# Fitting a minibinder to a helical face and a strand edge

The site posed a mixed chemical problem. Its helices presented leucine, alanine, proline and tyrosine, an adjoining strand offered backbone hydrogen bonds, and arginines and lysines lay along the margin. A binder had to cover the nonpolar surface while satisfying the polar groups beside it.

The target was a ribosomal protein/NADH dehydrogenase domain-containing protein from Cantharellales, possibly just one domain of it. All structures and binding effects described here were computed, not measured in a laboratory.

Target sequence: MSATPRAASSLAKTLASLTKSPRPVVPAIKELSLTLAQRNAHFGARHFLKEELPRIAYANPAIKIAVERRPKTAEEQWDPEIKALLDNGTTKTINMHMKHSTAILRELLAVGGWTPAETTETTASKQANELPS

Starting binder sequence: SLEELFDLSDEELTKELKKFLKKFGKRPFKRLLFIIFLHFSSESDDDSYGSFVFDPESDNFVDFLLFLLENGGFSSEEKRLLKIFVKVYKENQ

In silico complex, binder last:
């Protein structure tokens, strides 16, 4: 027995979630490198990985993404970071320490050249036949 | 959400993923696979997923997942979902 309507609905909901406006297009970024604790720490960074990075990865198909989950002892003092390699060759570092995932996203969008108008009006109208929203 | 994919049977999921792969090609499929993995790895306090790299221009991430699925500590539902993705990718070049 086929459950085609339910199956299509489940995948379609996943894709809709990934393409939800405003899309986090970051045209200045070529590579992202994230470093965070393996467990029991850096919860804002972990939430960012879960909730924000997937949408960034979907919206920016050419970005290379590296994630290092590093063991951390109580004695070690290091902050979770994103290193963003820009298309001009420079690297920007975003410290994720004690930040909520939305603050991390905001900093990354600023570094990456995100603009609300480009992701909602102009780009959507020119590319409407490629991706439903 | 991504977790709604757990409710699909293996056959339902395989059928939908084959349709996606034919419609959009290998690069968007690999990106979706990475996104699914990213969701699961971020949920776990047990970081058996380890460190990883996604390069959209290569199959290294797919090879990483194959290794990890044989040796990692994923839940049975995570393994089921990821194995189906990788199987569809490898079988439908």
């Amino acid at each position: 027995m086929s459950a085609t309507p339910r199956a299509a609905s489940s995948l379609a909901k996943t894709l809709a979630s990934l393409t939800k406006s405003p899309r986090p297009v970051v045209p200045a970024i070529k590579e992202l490198s994230l470093t965070l604790a393996q467990r029991n720490a850096h919860f804002g960074a972990r939430h960012f990985l879960k909730e924000e990075l997937p949408r960034i990865a979907y919206a920016n198909p050419a970005i290379k993404i590296a994630v290092e989950r590093r063991p951390k002892t109580a004695e070690e003092q290091w902050d979770p970071e994103i290193k963003a390699l820009l298309d001009n060759g420079t690297t920007k570092t975003i410290n994720m320490h004690m930040k909520h995932s939305t603050a991390i996203l905001r900093e990354l969008l600023a570094v990456g050249g995100w603009t609300p108008a480009e992701t909602t009006e102009t780009t959507a109208s020119k590319q409407a036949n490629e991706l439903p929203s | 959400s991504l977790e709604e994919l757990f409710d699909l049977s293996d056959e339902e999921l395989t059928k939908e993923l084959k349709k996606f792969l034919k419609k959009f090609g290998k690069r968007p499929f690999k990106r979706l696979l990475f996104i699914i993995f990213l969701h699961f790895s971020s949920e776990s306090d047990d970081d058996s997923y380890g460190s990883f790299v996604f390069d959209p221009e290569s199959d290294n991430f797919v090879d990483f997942l194959l290794f990890l699925l044989e040796n990692g500590g994923f839940s049975s539902e995570e393994k089921r979902l990821l194995k189906i993705f990788v199987k569809v990718y490898k079988e439908n070049q």

The 93-residue binder laid its first two helices against the target's N-terminal region and its third across target L53, P54, A57 and Y58. An acidic loop then led into a strand paired with target I65 and V67. Each variant was made from the incumbent, the best design up to that point, and compared with it.

## The paired strand and helix 2

In simulations of the complex, the variant with V to A at position 53 was predicted to bind about as favorably as the incumbent. On the binder's strand, valine had rested against target K64 and A66, whereas alanine reached only A66. The lysine contact appeared dispensable, and the starting design stayed in place.

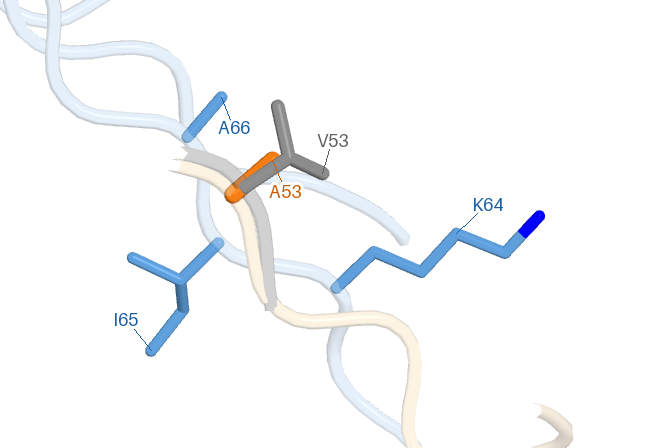
V to A at position 53 beside target K64, I65 and A66, with the old side chain gray, the new one orange and target residues blue. Each close-up shows one of several predicted models, with close polar atoms joined by dashes; the text counts only contacts that most of the models share.

The combination of F to N at position 20 and F to V at position 52 was predicted to reduce affinity. In helix 2, phenylalanine had leaned on target L15, but the polar asparagine only grazed L11 and L15. On the strand, valine kept the backbone hydrogen bond to target V67 and lost the ring's packing against it. Binder E12 also lost its salt bridge to target R6. Reduced nonpolar contact was a plausible cause, though neither mutation was tested alone. Both were dropped.

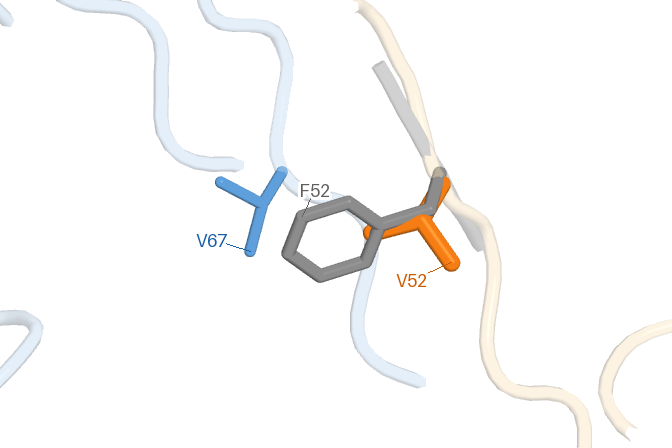
F to V at position 52, with target V67.

Predicted binding after F to Y at position 54 remained comparable. Either residue paired with target I65 through the backbone, an interaction that an added ring hydroxyl need not disturb. Hydrogen bonds from binder S41 and D47 to the target disappeared without evident cost. The incumbent kept its phenylalanine.

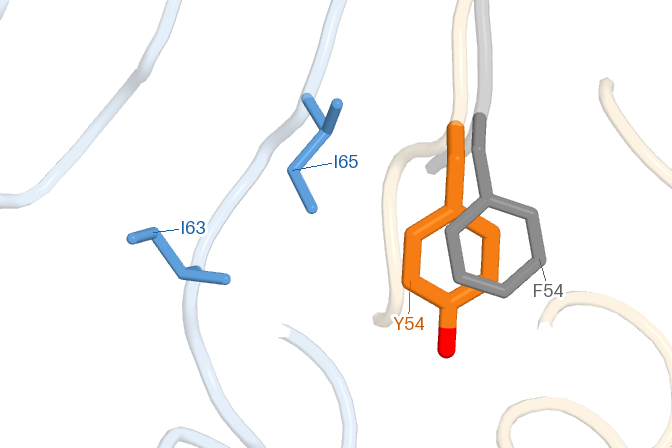
F to Y at position 54, near target I63 and I65.

## The polar margins

The variant with E to P at position 4 and S to E at position 41 was computed to bind about as well as the incumbent. In helix 1, glutamate had only brushed target S10 and K13, while proline settled against S10 with a backbone-mediated hydrogen bond. In helix 3, position 41 exchanged its backbone-mediated bond to target R69 for a salt bridge. Binder D45 and D47 meanwhile lost hydrogen bonds to target R39 and Q38, so gains and losses may have cancelled. The pair was not retained.

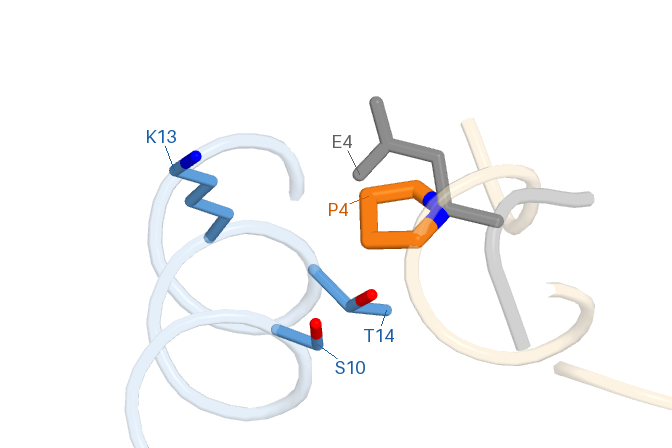
E to P at position 4, beside target S10, K13 and T14.

D to E at position 47 was predicted to preserve affinity. In the acidic loop, aspartate had touched target Q38 and made a backbone-mediated hydrogen bond with it. The longer glutamate gave up that bond but lay against both Q38 and target R39, forming a salt bridge with the arginine. One polar interaction seemingly substituted for another, and the incumbent stood.

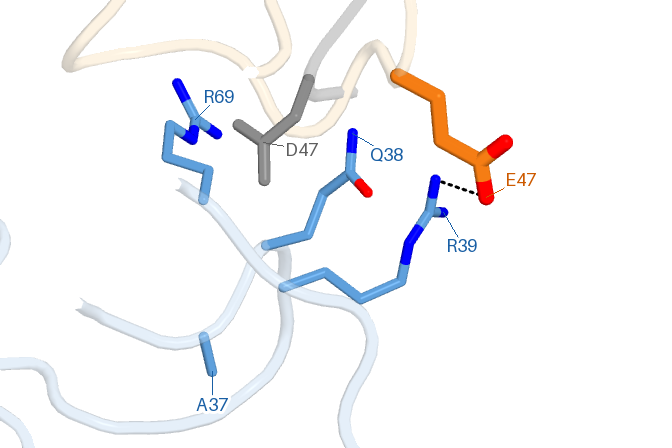
D to E at position 47, with target Q38, R39 and R69.

## Helix 3 and the strand beside it

Computed binding after H to Q at position 39 was little changed. Histidine had made no persistent contact with the target, and glutamine merely skimmed target K50 and P54. Exchanging these polar side chains apparently added little, so histidine stayed.

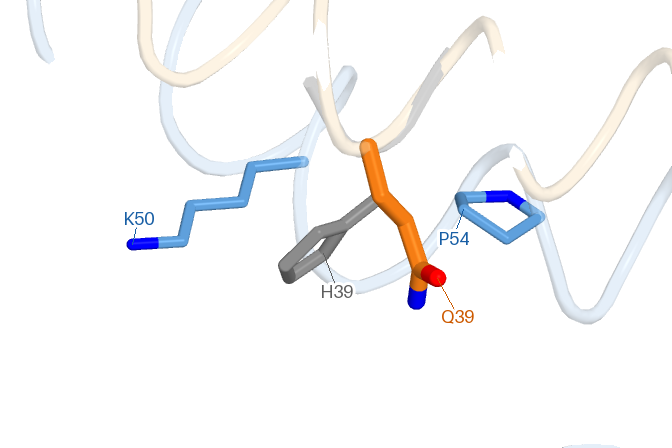
H to Q at position 39, near target K50 and P54.

In the modelled complex, the variant with S to A at position 42 bound more favorably than the incumbent. Both residues sat against target L49 and K50 at the end of helix 3, but the alanine also made a backbone hydrogen bond to target R69. Nearby, binder D45 gained contact with target R39 and a hydrogen bond to the backbone of N40. Alanine favors helices and has no hydroxyl to desolvate, which may have helped seat this helix end and the following loop. This variant became the incumbent.

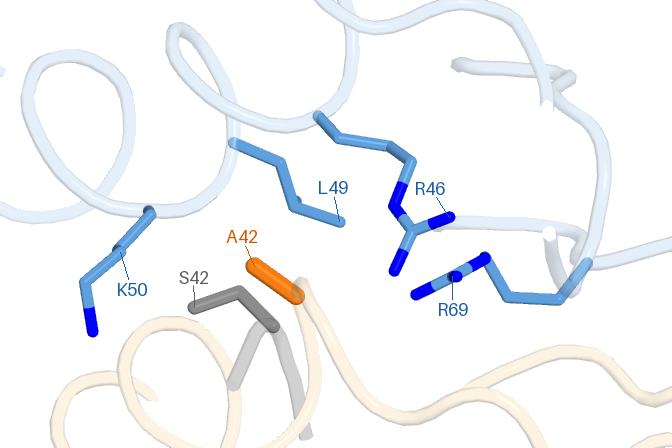
S to A at position 42, among target R46, L49, K50 and R69.

Together, L to Y at position 38 and F to A at position 54 were predicted to reduce affinity severely. Leucine had fitted against target L53 and P54, while the phenylalanine lay only lightly against target I65 in this incumbent. The variant could not be placed reliably on the target, so its contacts were unknown. Tyrosine might have crowded the helical interface, or alanine might have left a cavity beside the strand, but the effects could not be separated. Both mutations were discarded.

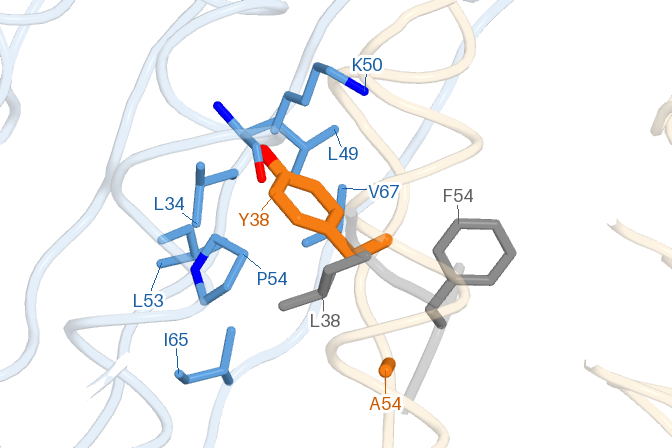
L to Y at position 38 and F to A at position 54, with the variant laid onto the earlier design's pose near target L53, P54, I65 and V67.

## The N-terminal segment and the strand

Predicted binding after L to F at position 5 and L to M at position 8 deteriorated. Phenylalanine preserved the leucine's contact with target L11, but the flexible methionine did not hold the contact that binder L8 had made with target S10. Farther away, binder H39 lost contact with target K50, and binder D45 lost its bond to target N40. These losses could not be assigned to either mutation, and both leucines stayed.

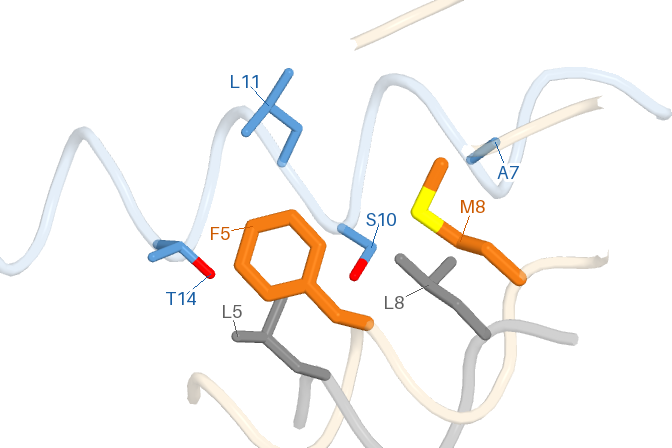
L to F at position 5 and L to M at position 8, with target A7, S10, L11 and T14.

Simulations predicted that the variant with S to K at position 51 and F to Y at position 52 would bind more favorably than the incumbent. Serine had scarcely reached target E68 and R69, whereas lysine lay against E68, a chemically suitable neighbor, although no salt bridge was seen. The phenylalanine had been only loosely associated with target V67 in this incumbent; tyrosine rested on it and paired with its backbone. Binder G50 also gained a backbone pairing with target R69. A better-seated strand was the likely explanation, with neither mutation earning sole credit. Both were carried forward alongside binder A42.

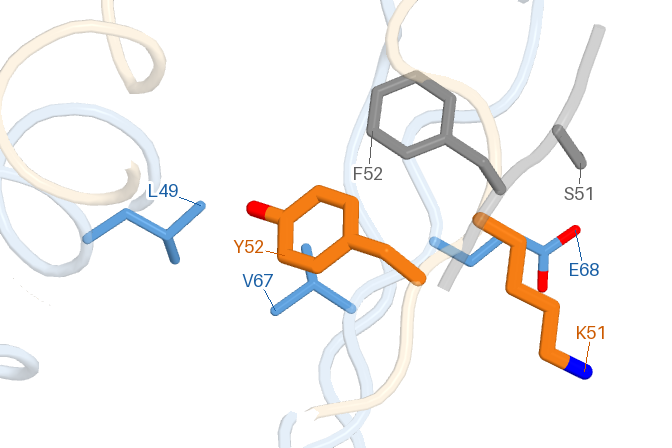
S to K at position 51 and F to Y at position 52, with the old binder laid onto the new pose beside target L49, V67 and E68.

## Along helix 3 and into the acidic loop

E to D at position 43 was expected to leave affinity about the same. At the start of the loop, glutamate had lain against target R46 and K50, hydrogen-bonded to H47 and formed a salt bridge with K50. The shorter aspartate lost the H47 bond and the R46 packing, but kept the salt bridge and a backbone-mediated bond to R46. Charge seemed to matter more than reach. The incumbent was unchanged.

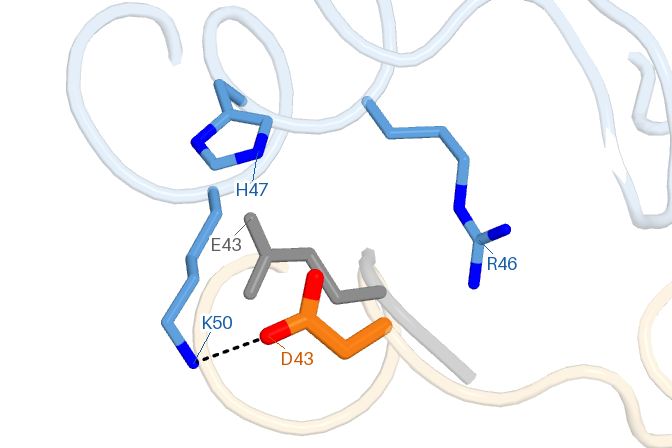
E to D at position 43, facing target R46, H47 and K50.

Modelled binding after R to Q at position 31 worsened. Early in helix 3, arginine had stretched over target A57 and P61. Glutamine touched target Y58 and P61 and hydrogen-bonded to the backbone of A57 and Y58. However, binder L32 lost target L15, binder I35 lost target A57, and binder H39 lost its bond to the backbone of target K50. The new hydrogen bonds may have come at the expense of the fit along the helix. Arginine was kept.

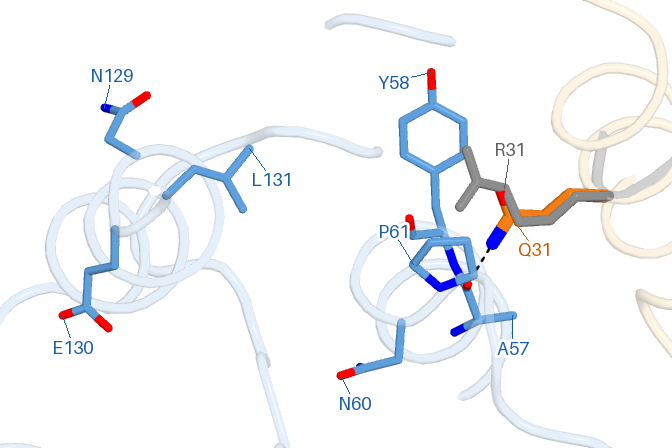
R to Q at position 31, with target A57, Y58, N60 and P61.

The variant with A to Q at position 42 was predicted to bind less favorably than the incumbent. Glutamine still met target L49 and K50, but the backbone bond to target R69 was gone. Binder H39 and E43 lost bonds to target K50 and R46, and binder L32 left target L15. Taken with the serine result, this suggested that the spot preferred a small nonpolar side chain. Alanine remained.

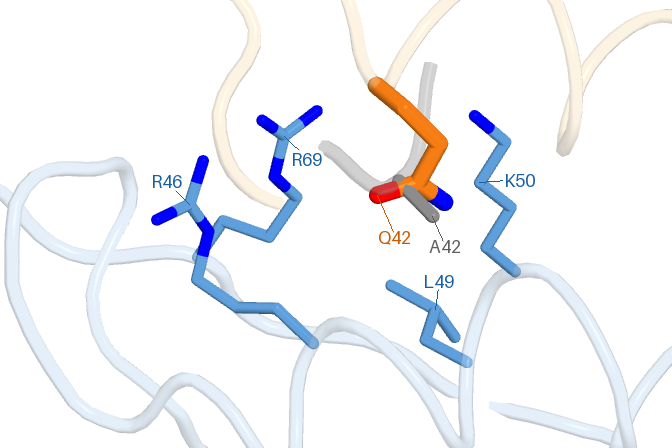
A to Q at position 42, among target R46, L49, K50 and R69.

## The N terminus and the entry to the strand

L to Y at position 2 was predicted to maintain affinity. Both side chains rested on target T14, and the larger ring found no additional partner. The tip of helix 1 evidently had room for bulk without rewarding it, and the mutation was not adopted.

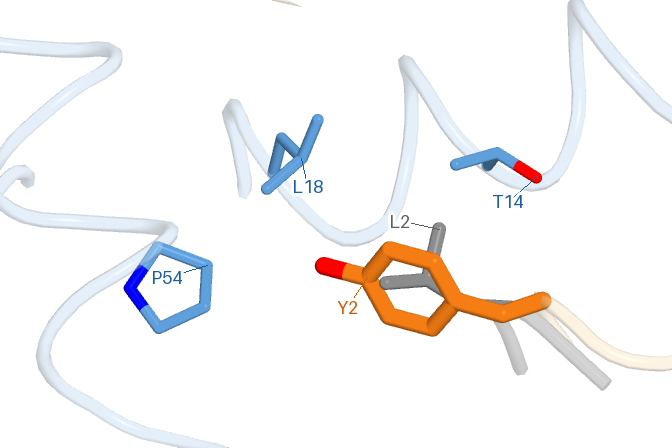
L to Y at position 2, near target T14, L18 and P54.

Computed binding after G to V at position 50 and D to N at position 55 deteriorated sharply. Just before the strand, valine preserved glycine's backbone pairing with target R69. Just after it, asparagine hardly touched target K64, against which aspartate had rested. Binder A42 lost its bond to target R69 and binder R31 left target A57, although helix 2 gained contacts with target R6 and A7. The contacts alone did not explain so large a drop. Branched valine may have strained a turn suited to glycine, or neutralizing the aspartate may have removed an attraction to the lysine. Neither mutation was kept.

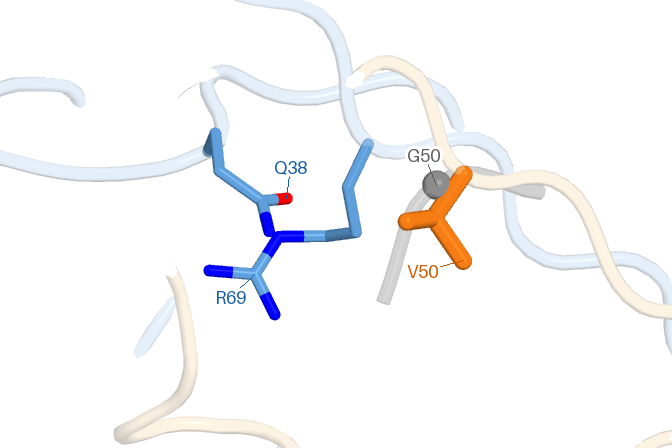
G to V at position 50, with target Q38 and R69.

In the modelled complex, the variant with L to I at position 2 bound about as favorably as the incumbent. Isoleucine made only glancing contact with target T14, where leucine had sat closely, while binder E4 gained contact with target K13. As with tyrosine, side-chain shape seemed to matter little here. Leucine was retained.

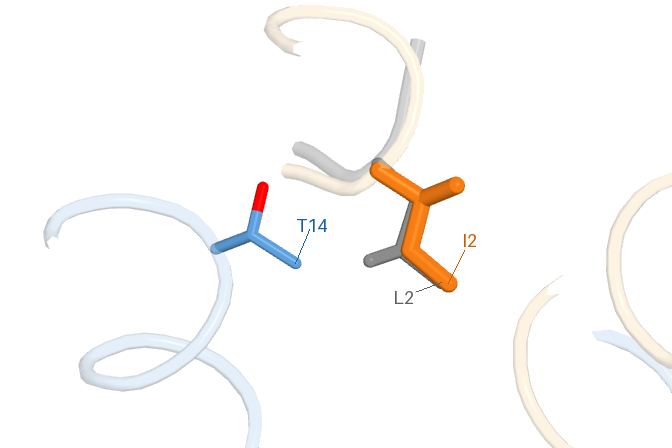
L to I at position 2, beside target T14.

## What the target asked of a binder

The best design carried S to A at position 42, S to K at position 51 and F to Y at position 52. It had a confidently modelled interface and was predicted to bind far better than the starting design.

Final binder sequence: SLEELFDLSDEELTKELKKFLKKFGKRPFKRLLFIIFLHFSAESDDDSYGKYVFDPESDNFVDFLLFLLENGGFSSEEKRLLKIFVKVYKENQ

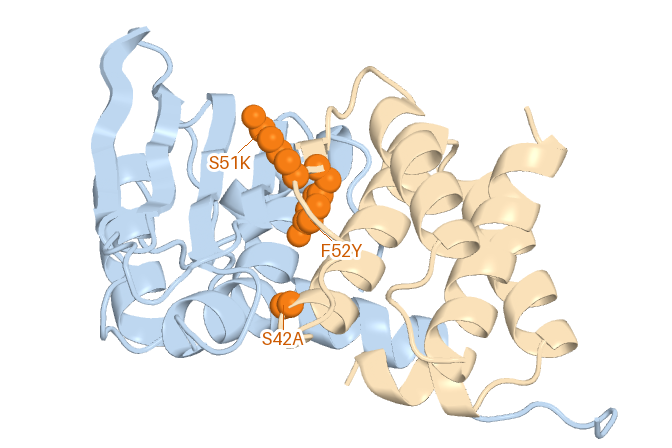
The whole final complex, with the target pale blue, the binder pale orange and side chains that differ from the start as orange spheres.

The predictions favored a nonpolar center, with binder F34, I35 and L38 covering the patch around target L53, P54 and A57, and binder F20 and L32 meeting target L15. They preferred arginine to glutamine at binder position 31, and alanine to serine or glutamine at 42. Along the strand, they favored backbone pairing from binder G50, Y52 and F54 to target R69, V67 and I65, with binder K51 beside target E68. Acids at binder positions 43, 45 and 47 complemented target K50, R46 and R39, and either acid served at 43 and 47. Binder positions 2, 39 and 53 tolerated the replacements tried.

The predictions argued against trading helix packing for isolated hydrogen bonds. They also warned against shrinking the aromatics at binder positions 20 and 52, enlarging 38 while shrinking 54, replacing the leucines at 5 and 8, or altering the glycine and aspartate flanking the strand, although each of those warnings came from paired mutations.